# Designing a nanobody against a Helicobacter YhcH/YjgK/YiaL family protein

The target is a YhcH/YjgK/YiaL family protein from Helicobacter.

Target sequence: MAVFGKAGALLQVFAPEFFDSLNIDENRAQINPNSVNEEPPNVFEALQYVYPYMLEALTPKSPIHQRILSTKGESKIQITKNIYAIEQSYPLKLESKAFFESHKEFVDFQLIVRGQEYFLIAPSGECTIEEKYDAEKDLLVYKTPNHCSKLFLNAGTLAVFFPQDVHAGGLGLEDFGGATAKKIPEVHKTVLKVPLELFP

Starting nanobody, numbered sequentially along the chain: QVQLQESGGGLVQPGGSLRLSCAASGSISNIQGTGWYRQVPGKERELVATIAVNGYTSFADSARGRFTISRGNAKNTVYLQMNNLKPEDTAVYYCWSIDLFDVESGTWGQGTQVTVSS

Here is the predicted structure of the unmutated complex.
């Protein structure tokens, strides 16, 4: 079941106790979002690493923010042993070029850092598979669904897609300045891949 | 509607120390992190250090090892402890807050001057 909203509000929905604990324990200064040796066993522990990474991604002039903005195409960043991010910058495309996909092993945390885009989404049970599961990419590909919901995402917006959430991103060229030939609008984002098994 | 007020700047000799304070007021419950930036006239603002509400900190290379950042007991104040100051640390220092519930409303303080000179 896809959820989306401002990043702070959405994280509070996933782990309300995480935000409550932030106010109680002042010893968390030692948490490192880049610790590749850690293997959090659940989503609450995963947020100890994911939250600082997302905050830094949205902090102007931070090394992570600047790295995302300067990415050409995509770059894989290891966050923990079992959580990674794909930092991306890409031009928006026409809705007619929508590519519908889902994932089995990882939950997508899609965070917009700069720019904006539309997603089309549909429940997997209402979709027809076009390409069988590719285990190396953790990827299922679908024919265009008969009915979709449309999500608007801009800087500071987080969307979370589970395996049942068929989605097509990178859309909105026709809405966000595609008529001006000099500059094709781009979106800069990071997609955290969080193992499905960490969710209850 | 967050308002930030910096203090603690001043004149100090090379090798000295200063402690800057960033006091937040207004709608502070949604602040998720605070950063210290600095600006030399004619240059862009640069990030110095950040502290997230969960305590995670990060530092620019120029500050690493010499500066520390901490949150006060009341949670509405963030401190930048600057040690072993050098002339190149001379700048106006600004704090900035991020609200993950409304990233576009990120707030800057008015700035405090730090001058390191003999």
């Amino acid at each position: 079941m896809a959820v989306f909203g401002k990043a702070g509000a959405l994280l509070q929905v996933f782990a309300p106790e995480f935000f409550d604990s932030l106010n109680i324990d002042e010893n968390r200064a030692q948490i490192n979002p880049n610790s590749v040796n850690e293997e959090p066993p659940n989503v609450f522990e995963a947020l100890q690493y994911v939250y600082p990474y997302m905050l830094e991604a949205l902090t102007p002039k931070s090394p992570i923010h600047q790295r995302i903005l300067s990415t050409k195409g995509e770059s894989k960043i290891q966050i923990t042993k079992n959580i990674y991010a794909i930092e991306q910058s890409y031009p928006l495309k026409l809705e007619s070029k929508a590519f519908f996909e889902s994932h089995k092993e990882f939950v997508d945390f899609q965070l917009i850092v700069r720019g904006q885009e539309y997603f089309l989404i549909a429940p997997s049970g209402e979709c027809t598979i076009e390409e069988k599961y590719d285990a190396e990419k953790d990827l299922l590909v679908y024919k265009t669904p008969n009915h979709c919901s449309k999500l608007f995402l801009n800087a500071g917006t987080l969307a979370v897609f589970f395996p049942q959430d068929v989605h097509a991103g990178g859309l909105g060229l026709e809405d966000f300045g595609g008529a001006t030939a000099k500059k094709i609008p781009e979106v800069h984002k990071t997609v955290l891949k969080v193992p499905l098994e960490l969710f209850p | 509607q967050v308002q930030l007020q910096e203090s603690g700047g001043g004149l100090v000799q090379p090798g000295g120390s200063l402690r800057l304070s960033c006091a937040a007021s207004g709608s502070i419950s949604n602040i998720q992190g605070t950063g210290w930036y600095r600006q030399v006239p004619g240059k862009e603002r640069e990030l110095v250090a950040t502290i997230a509400v969960n305590g995670y900190t990060s530092f620019a290379d120029s500050a690493r090892g010499r500066f520390t950042i901490s949150r006060g007991n009341a949670k509405n104040t963030v401190y930048l402890q600057m040690n072993n100051l050098k002339p190149e640390d001379t700048a106006v220092y600004y704090c900035w807050s991020i609200d993950l519930f409304d990233v576009e409303s990120g707030t800057w303080g008015q700035g405090t001057q730090v001058t390191v000179s003999s």

All structures and outcomes here are computational predictions, with no experimental confirmation.

1. Q: What do Asn54Lys and Tyr56Phe do together in the binder's CDR2 loop?
A: Predicted affinity rises, and this mutant becomes the template, the design that further mutations build on. Asn54 rests against target Leu22 and Tyr51, whereas the longer lysine contacts target Phe18, Leu22 and Gln48 and hydrogen-bonds to Ser21. The ring at 56 keeps target Pro52 but trades Ile31 and Pro33 for Glu56 and Ile64. This mutant alone cannot separate the two effects.

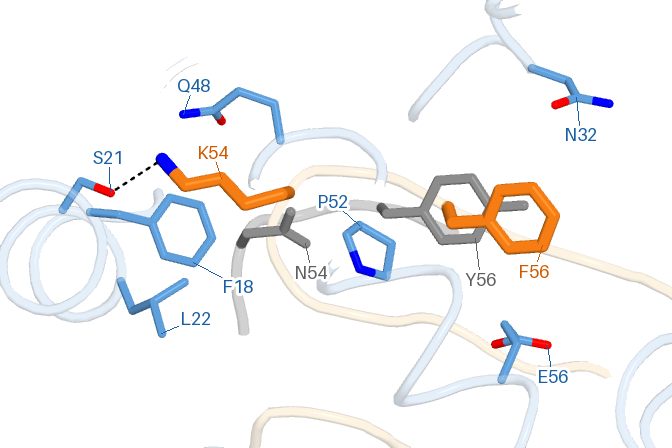
Asn54Lys and Tyr56Phe (old side chains gray, new orange), with target Phe18, Ser21, Leu22, Gln48, Pro52 and Glu56 in blue. Throughout, dashed lines are the polar contacts of just the one model drawn; only those that persist from model to model count as bonds in the text.

2. Q: What happens with Phe56Arg?
A: Predicted affinity is about the same, so the template stays. Arginine keeps the contact with target Pro52 and forms a salt bridge with target Glu56, but binder Thr50 loses its hydrogen bond to that glutamate. One polar interaction may simply replace another.

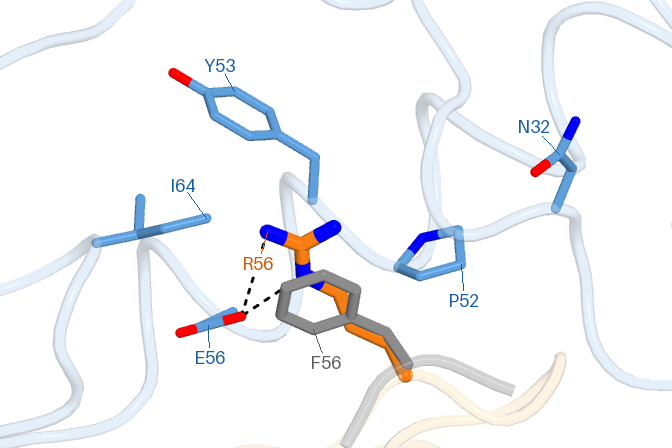
Phe56Arg with target Pro52, Glu56 and Ile64.

3. Q: How does Gln32Leu, in CDR1, fare?
A: Predicted affinity falls sharply, and Gln32 is retained. Its side chain hydrogen-bonds to target Tyr51. Leucine touches target Phe19 and Tyr51 but can hydrogen-bond only through its backbone. The binder shifts, and its Asn30 and Thr50 lose hydrogen bonds, suggesting that the glutamine helps position it.

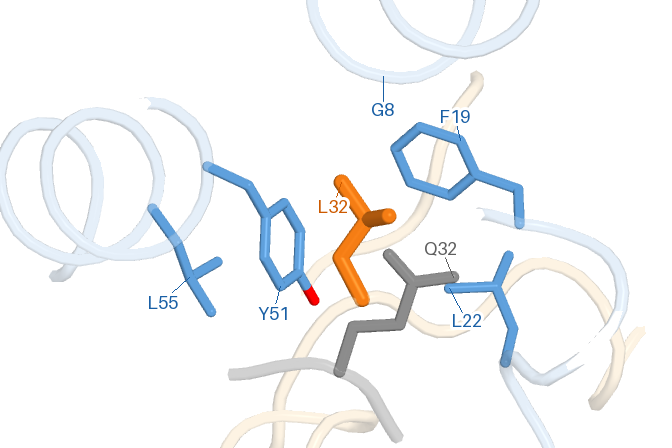
Gln32Leu with target Phe19, Tyr51 and Leu55.

4. Q: What is the effect of Thr57Ser, in CDR2?
A: Predicted affinity hardly moves, and the template is unchanged. Threonine only grazes target Gln30, and serine has no lasting target contact, so the missing methyl group seems to matter little.

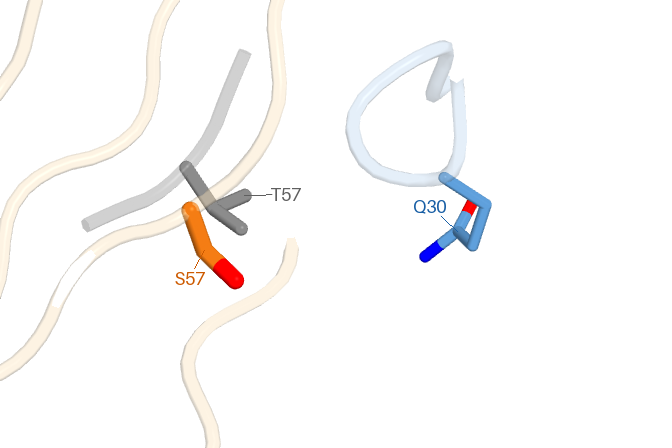
Thr57Ser with target Gln30.

5. Q: And Ser58Thr, next door?
A: It is predicted to stabilize the complex and joins the template. Serine just brushes target Glu56 and Pro63, while threonine settles against Pro63. The added methyl group probably gives the nonpolar proline ring a better partner.

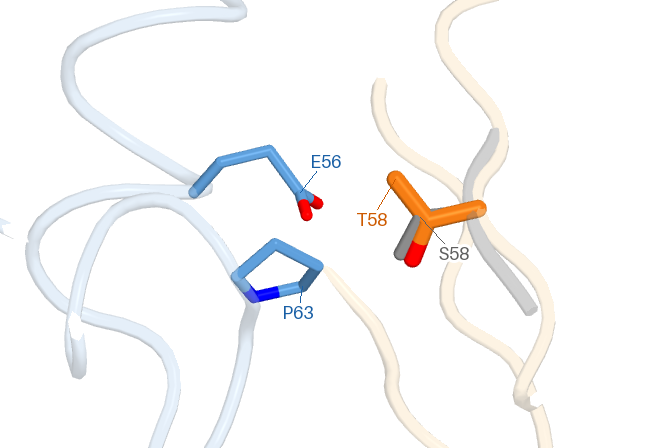
Ser58Thr with target Glu56 and Pro63.

6. Q: What does Thr57Val do?
A: Predicted affinity falls, so Thr57 stays. In the current template it hydrogen-bonds to target Gln30. Valine has a similar shape but no hydroxyl, and only skims target Arg28, Ala29 and Gln30. Since serine is tolerated in the earlier template, the hydroxyl looks like the useful feature.

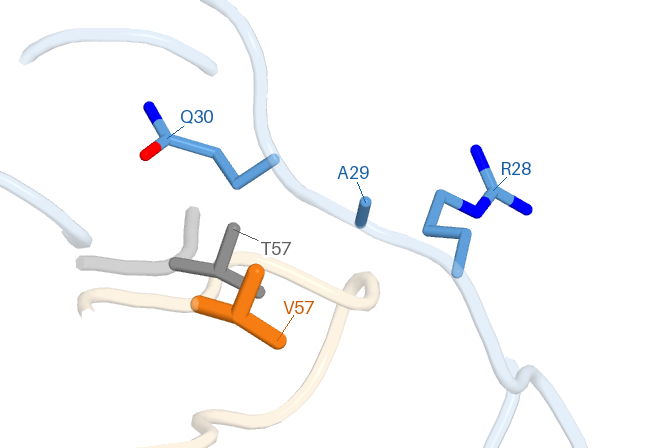
Thr57Val with target Arg28, Ala29 and Gln30.

7. Q: How does the complex respond to Gln32Tyr?
A: The mutation is predicted to destabilize it and is dropped. Glutamine hydrogen-bonds to target Tyr51 and lies against both Tyr51 and Leu55, whereas tyrosine keeps only a faint contact with Leu55. Its rigid ring probably cannot place a polar group where the amide sits.

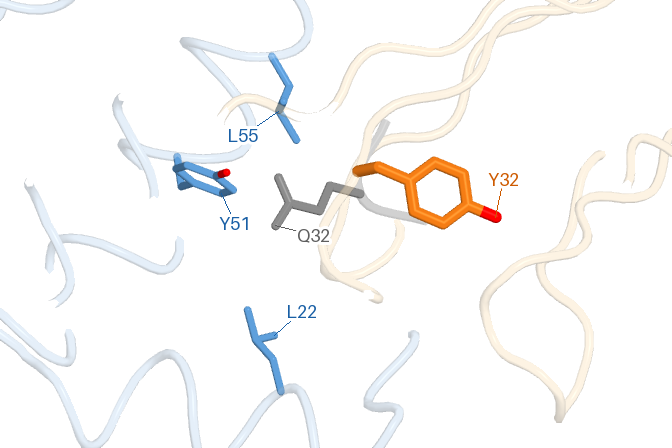
Gln32Tyr with target Leu22, Tyr51 and Leu55.

8. Q: What about Gln32Val?
A: Predicted affinity falls steeply, and the template stands. Glutamine's side-chain contacts with target Tyr51 and Leu55 give way to a hydrogen bond from valine's backbone to Tyr51. Binder Thr50 and Lys54 also lose hydrogen bonds. Valine appears to lack both the reach and the polarity this site needs.

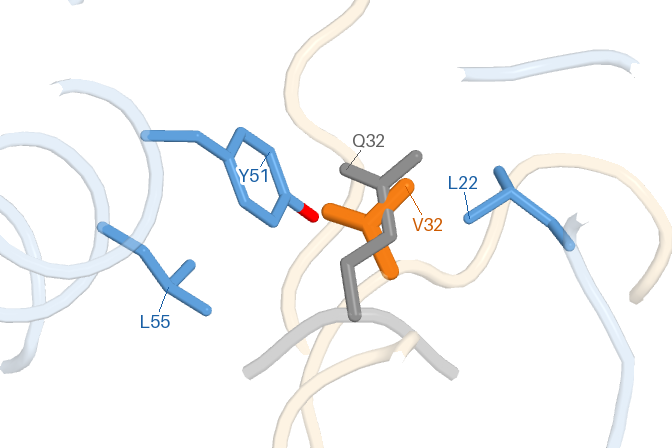
Gln32Val with target Leu22, Tyr51 and Leu55.

9. Q: What follows from Leu100Thr, in CDR3?
A: It is predicted to destabilize the complex greatly, so Leu100 remains. Leucine nestles against target Ala7, Tyr51 and Leu55, with backbone-to-backbone hydrogen bonds to Ala7 and Gly8. Threonine loses these and contacts target Lys6 and Gly8 instead. It is probably too short and polar for this hydrophobic patch.

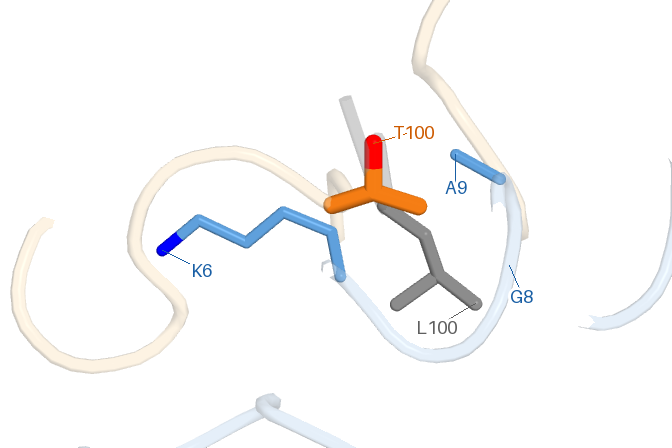
Leu100Thr with target Lys6, Gly8 and Ala9, the old binder superimposed on the new pose.

10. Q: What happens when Gly33Leu, in CDR1, accompanies Thr58Arg?
A: Predicted affinity falls a long way, and neither is kept. In the template, Gly33 lightly touches target Leu55 and Thr58 rests on target Pro63. The mutant cannot be placed reliably on the target, so its contacts offer no explanation. Crowding by either larger side chain is plausible.

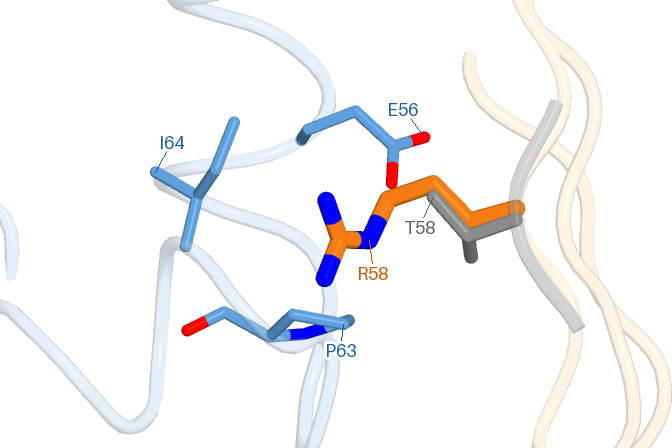
Thr58Arg with target Glu56, Pro63 and Ile64, the mutant superimposed on the template's pose.

11. Q: How does Phe101Arg, in CDR3, compare?
A: Predicted affinity stays about level, and the template is retained. Phenylalanine contacts target Gly8, Ala9, Gln12 and Phe19, of which arginine keeps Gly8 and Phe19. Binder Glu104 also reaches target Lys6. The aromatic ring appears dispensable.

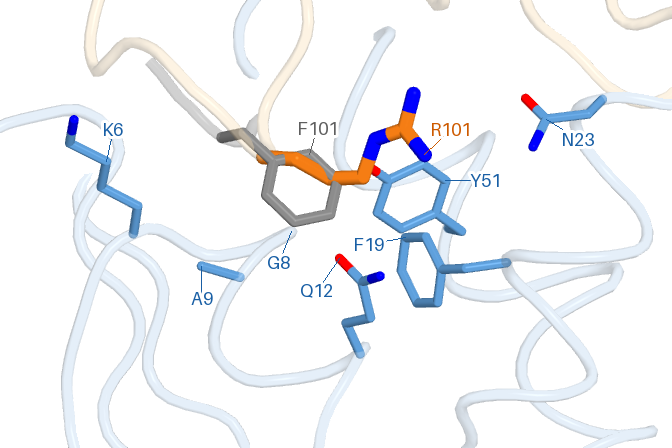
Phe101Arg with target Gly8, Ala9, Gln12 and Phe19.

12. Q: And Phe101Val?
A: Predicted affinity rises, making this the new template. Of phenylalanine's partners, valine keeps only target Gly8, so the contacts do not explain the gain. A compact side chain may fit more easily beside the target's backbone.

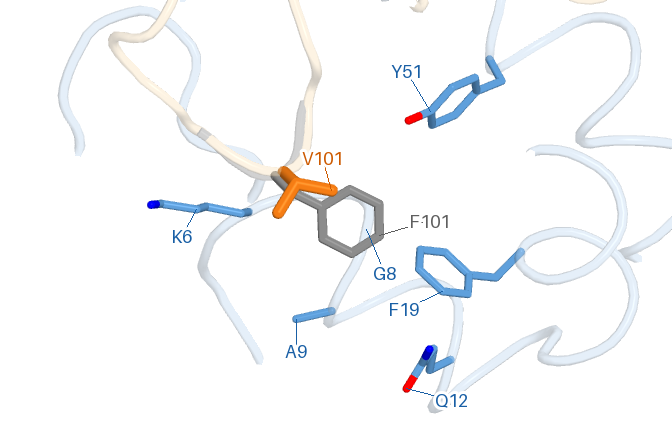
Phe101Val with target Gly8, Ala9, Gln12 and Phe19.

13. Q: What does Val103Phe do, further along CDR3?
A: It is predicted to destabilize the complex and is set aside. Valine scarcely reaches target Lys6, while phenylalanine contacts target Ala7, Tyr51, Leu55, Leu58 and Gly156. However, binder Lys54 loses packing against target Gln48 and Pro52, and binder Thr58 leaves target Pro63. Accommodating the ring may cost CDR2 more than CDR3 gains.

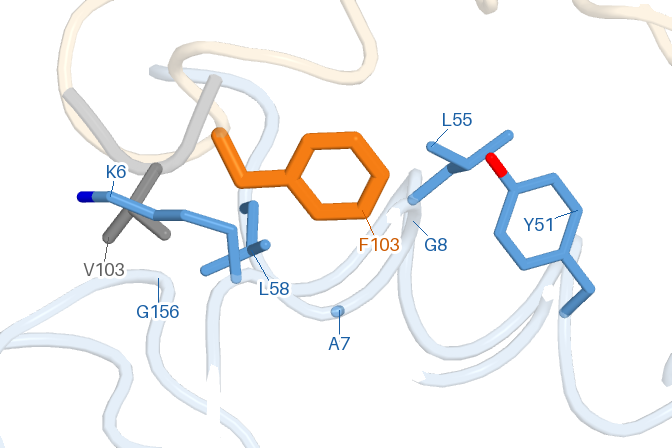
Val103Phe with target Lys6, Ala7, Tyr51, Leu55, Leu58 and Gly156.

14. Q: What is the result of Phe56Asp?
A: Predicted affinity falls sharply, so Phe56 stays. Its ring lies against target Glu56, whereas aspartate ends up by target Ala29 as the binder moves, and binder Thr50 and Ala52 lose contacts. Since arginine is tolerated here, repulsion between the aspartate and target Glu56 is a likely cause.

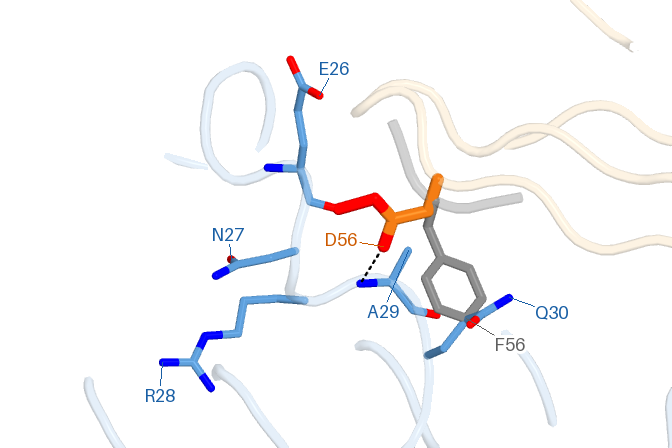
Phe56Asp with target Glu26 through Gln30, the old binder superimposed on the new pose.

15. Q: How do Thr58Pro and Val103Ile fare together?
A: They are predicted to destabilize the complex severely, and both are discarded. Proline loses threonine's contact with target Pro63, while isoleucine, like valine, only grazes target Lys6. The binder shifts, costing its Thr50 and Ala52 contacts. Proline may distort the CDR2 backbone, but neither mutation is tested alone.

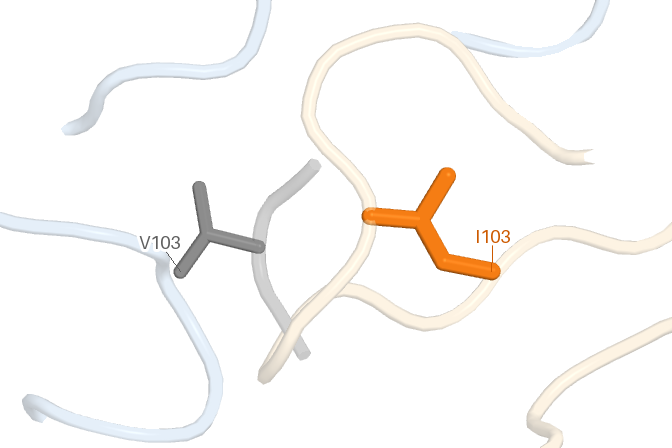
Val103Ile, the old binder superimposed on the new pose, with no target residue near enough to draw.

16. Q: What about Val103Thr?
A: Predicted affinity is essentially unchanged, and the template keeps valine. Both side chains make only marginal contact with target Lys6, which suggests that polarity matters little for a residue of this size here.

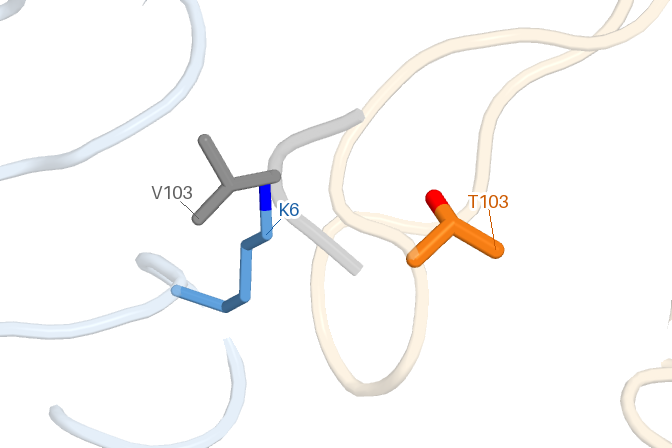
Val103Thr with target Lys6, the old binder superimposed on the new pose.

17. Q: What happens with Phe56Tyr, which restores the starting residue?
A: Predicted affinity holds about steady, and Phe56 remains. Either ring lies against target Glu56. The hydroxyl's lack of effect suggests that Asn54Lys supplies most of the first mutant's gain, although the template has changed since then.

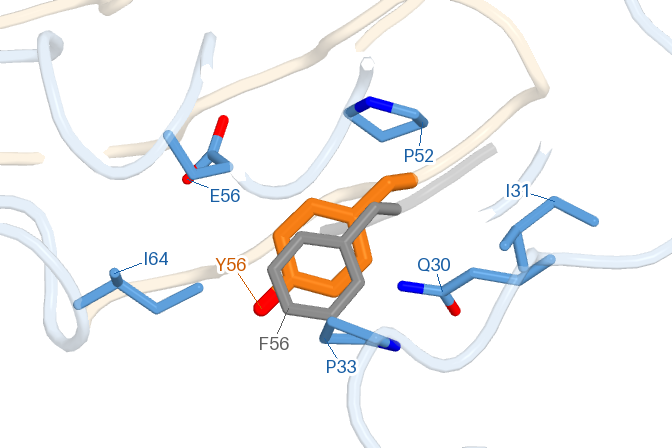
Phe56Tyr with target Ile31, Pro33, Pro52, Glu56 and Ile64.

The best design is mutant 12, carrying Asn54Lys, Tyr56Phe, Ser58Thr and Phe101Val. Its predicted affinity is far above that of the starting nanobody, and its interface is modelled with confidence.

Final sequence: QVQLQESGGGLVQPGGSLRLSCAASGSISNIQGTGWYRQVPGKERELVATIAVKGFTTFADSARGRFTISRGNAKNTVYLQMNNLKPEDTAVYYCWSIDLVDVESGTWGQGTQVTVSS

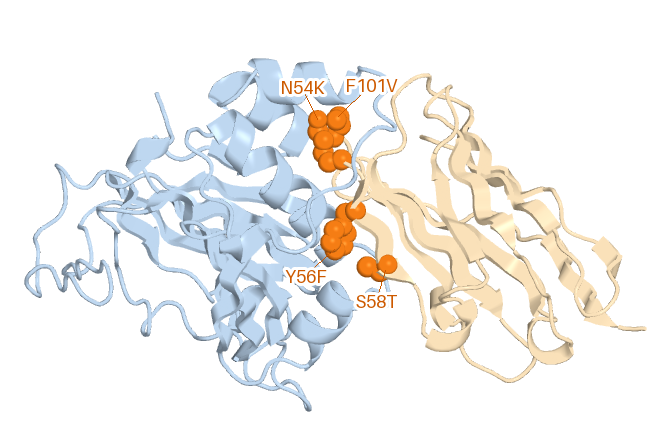
The final complex, with the target pale blue, the binder pale orange and side chains that differ from the start as orange spheres.

The predictions favor a binder that covers the target helix bearing Tyr51, Pro52, Leu55 and Glu56. Glutamine at binder position 32 supplies a hydrogen bond to target Tyr51, and leucine at 100 covers the adjoining hydrophobic patch. In CDR2, they favor a long lysine at 54 reaching target Ser21 and Gln48, an aromatic residue or arginine at 56, a small hydroxyl-bearing residue at 57, and threonine at 58 against target Pro63. Compact side chains suit 101 and 103.

Other modelled contacts are untested by mutation. Binder Thr50 hydrogen-bonds to target Glu56, and binder Ala52 and Val53 lie against the same helix. The binder's Tyr37, Trp96 and Trp108 gather around target Pro60, while its Glu44 forms a salt bridge with target Lys61.

The predictions disfavor replacing binder Gln32, a short polar residue at 100, negative charge at 56, losing the hydroxyl at 57 and a bulky ring at 103. They also disfavor the pairs Gly33Leu with Thr58Arg and Thr58Pro with Val103Ile. Throughout, preserving the fit of the whole interface appears to count for more than adding contacts at one position.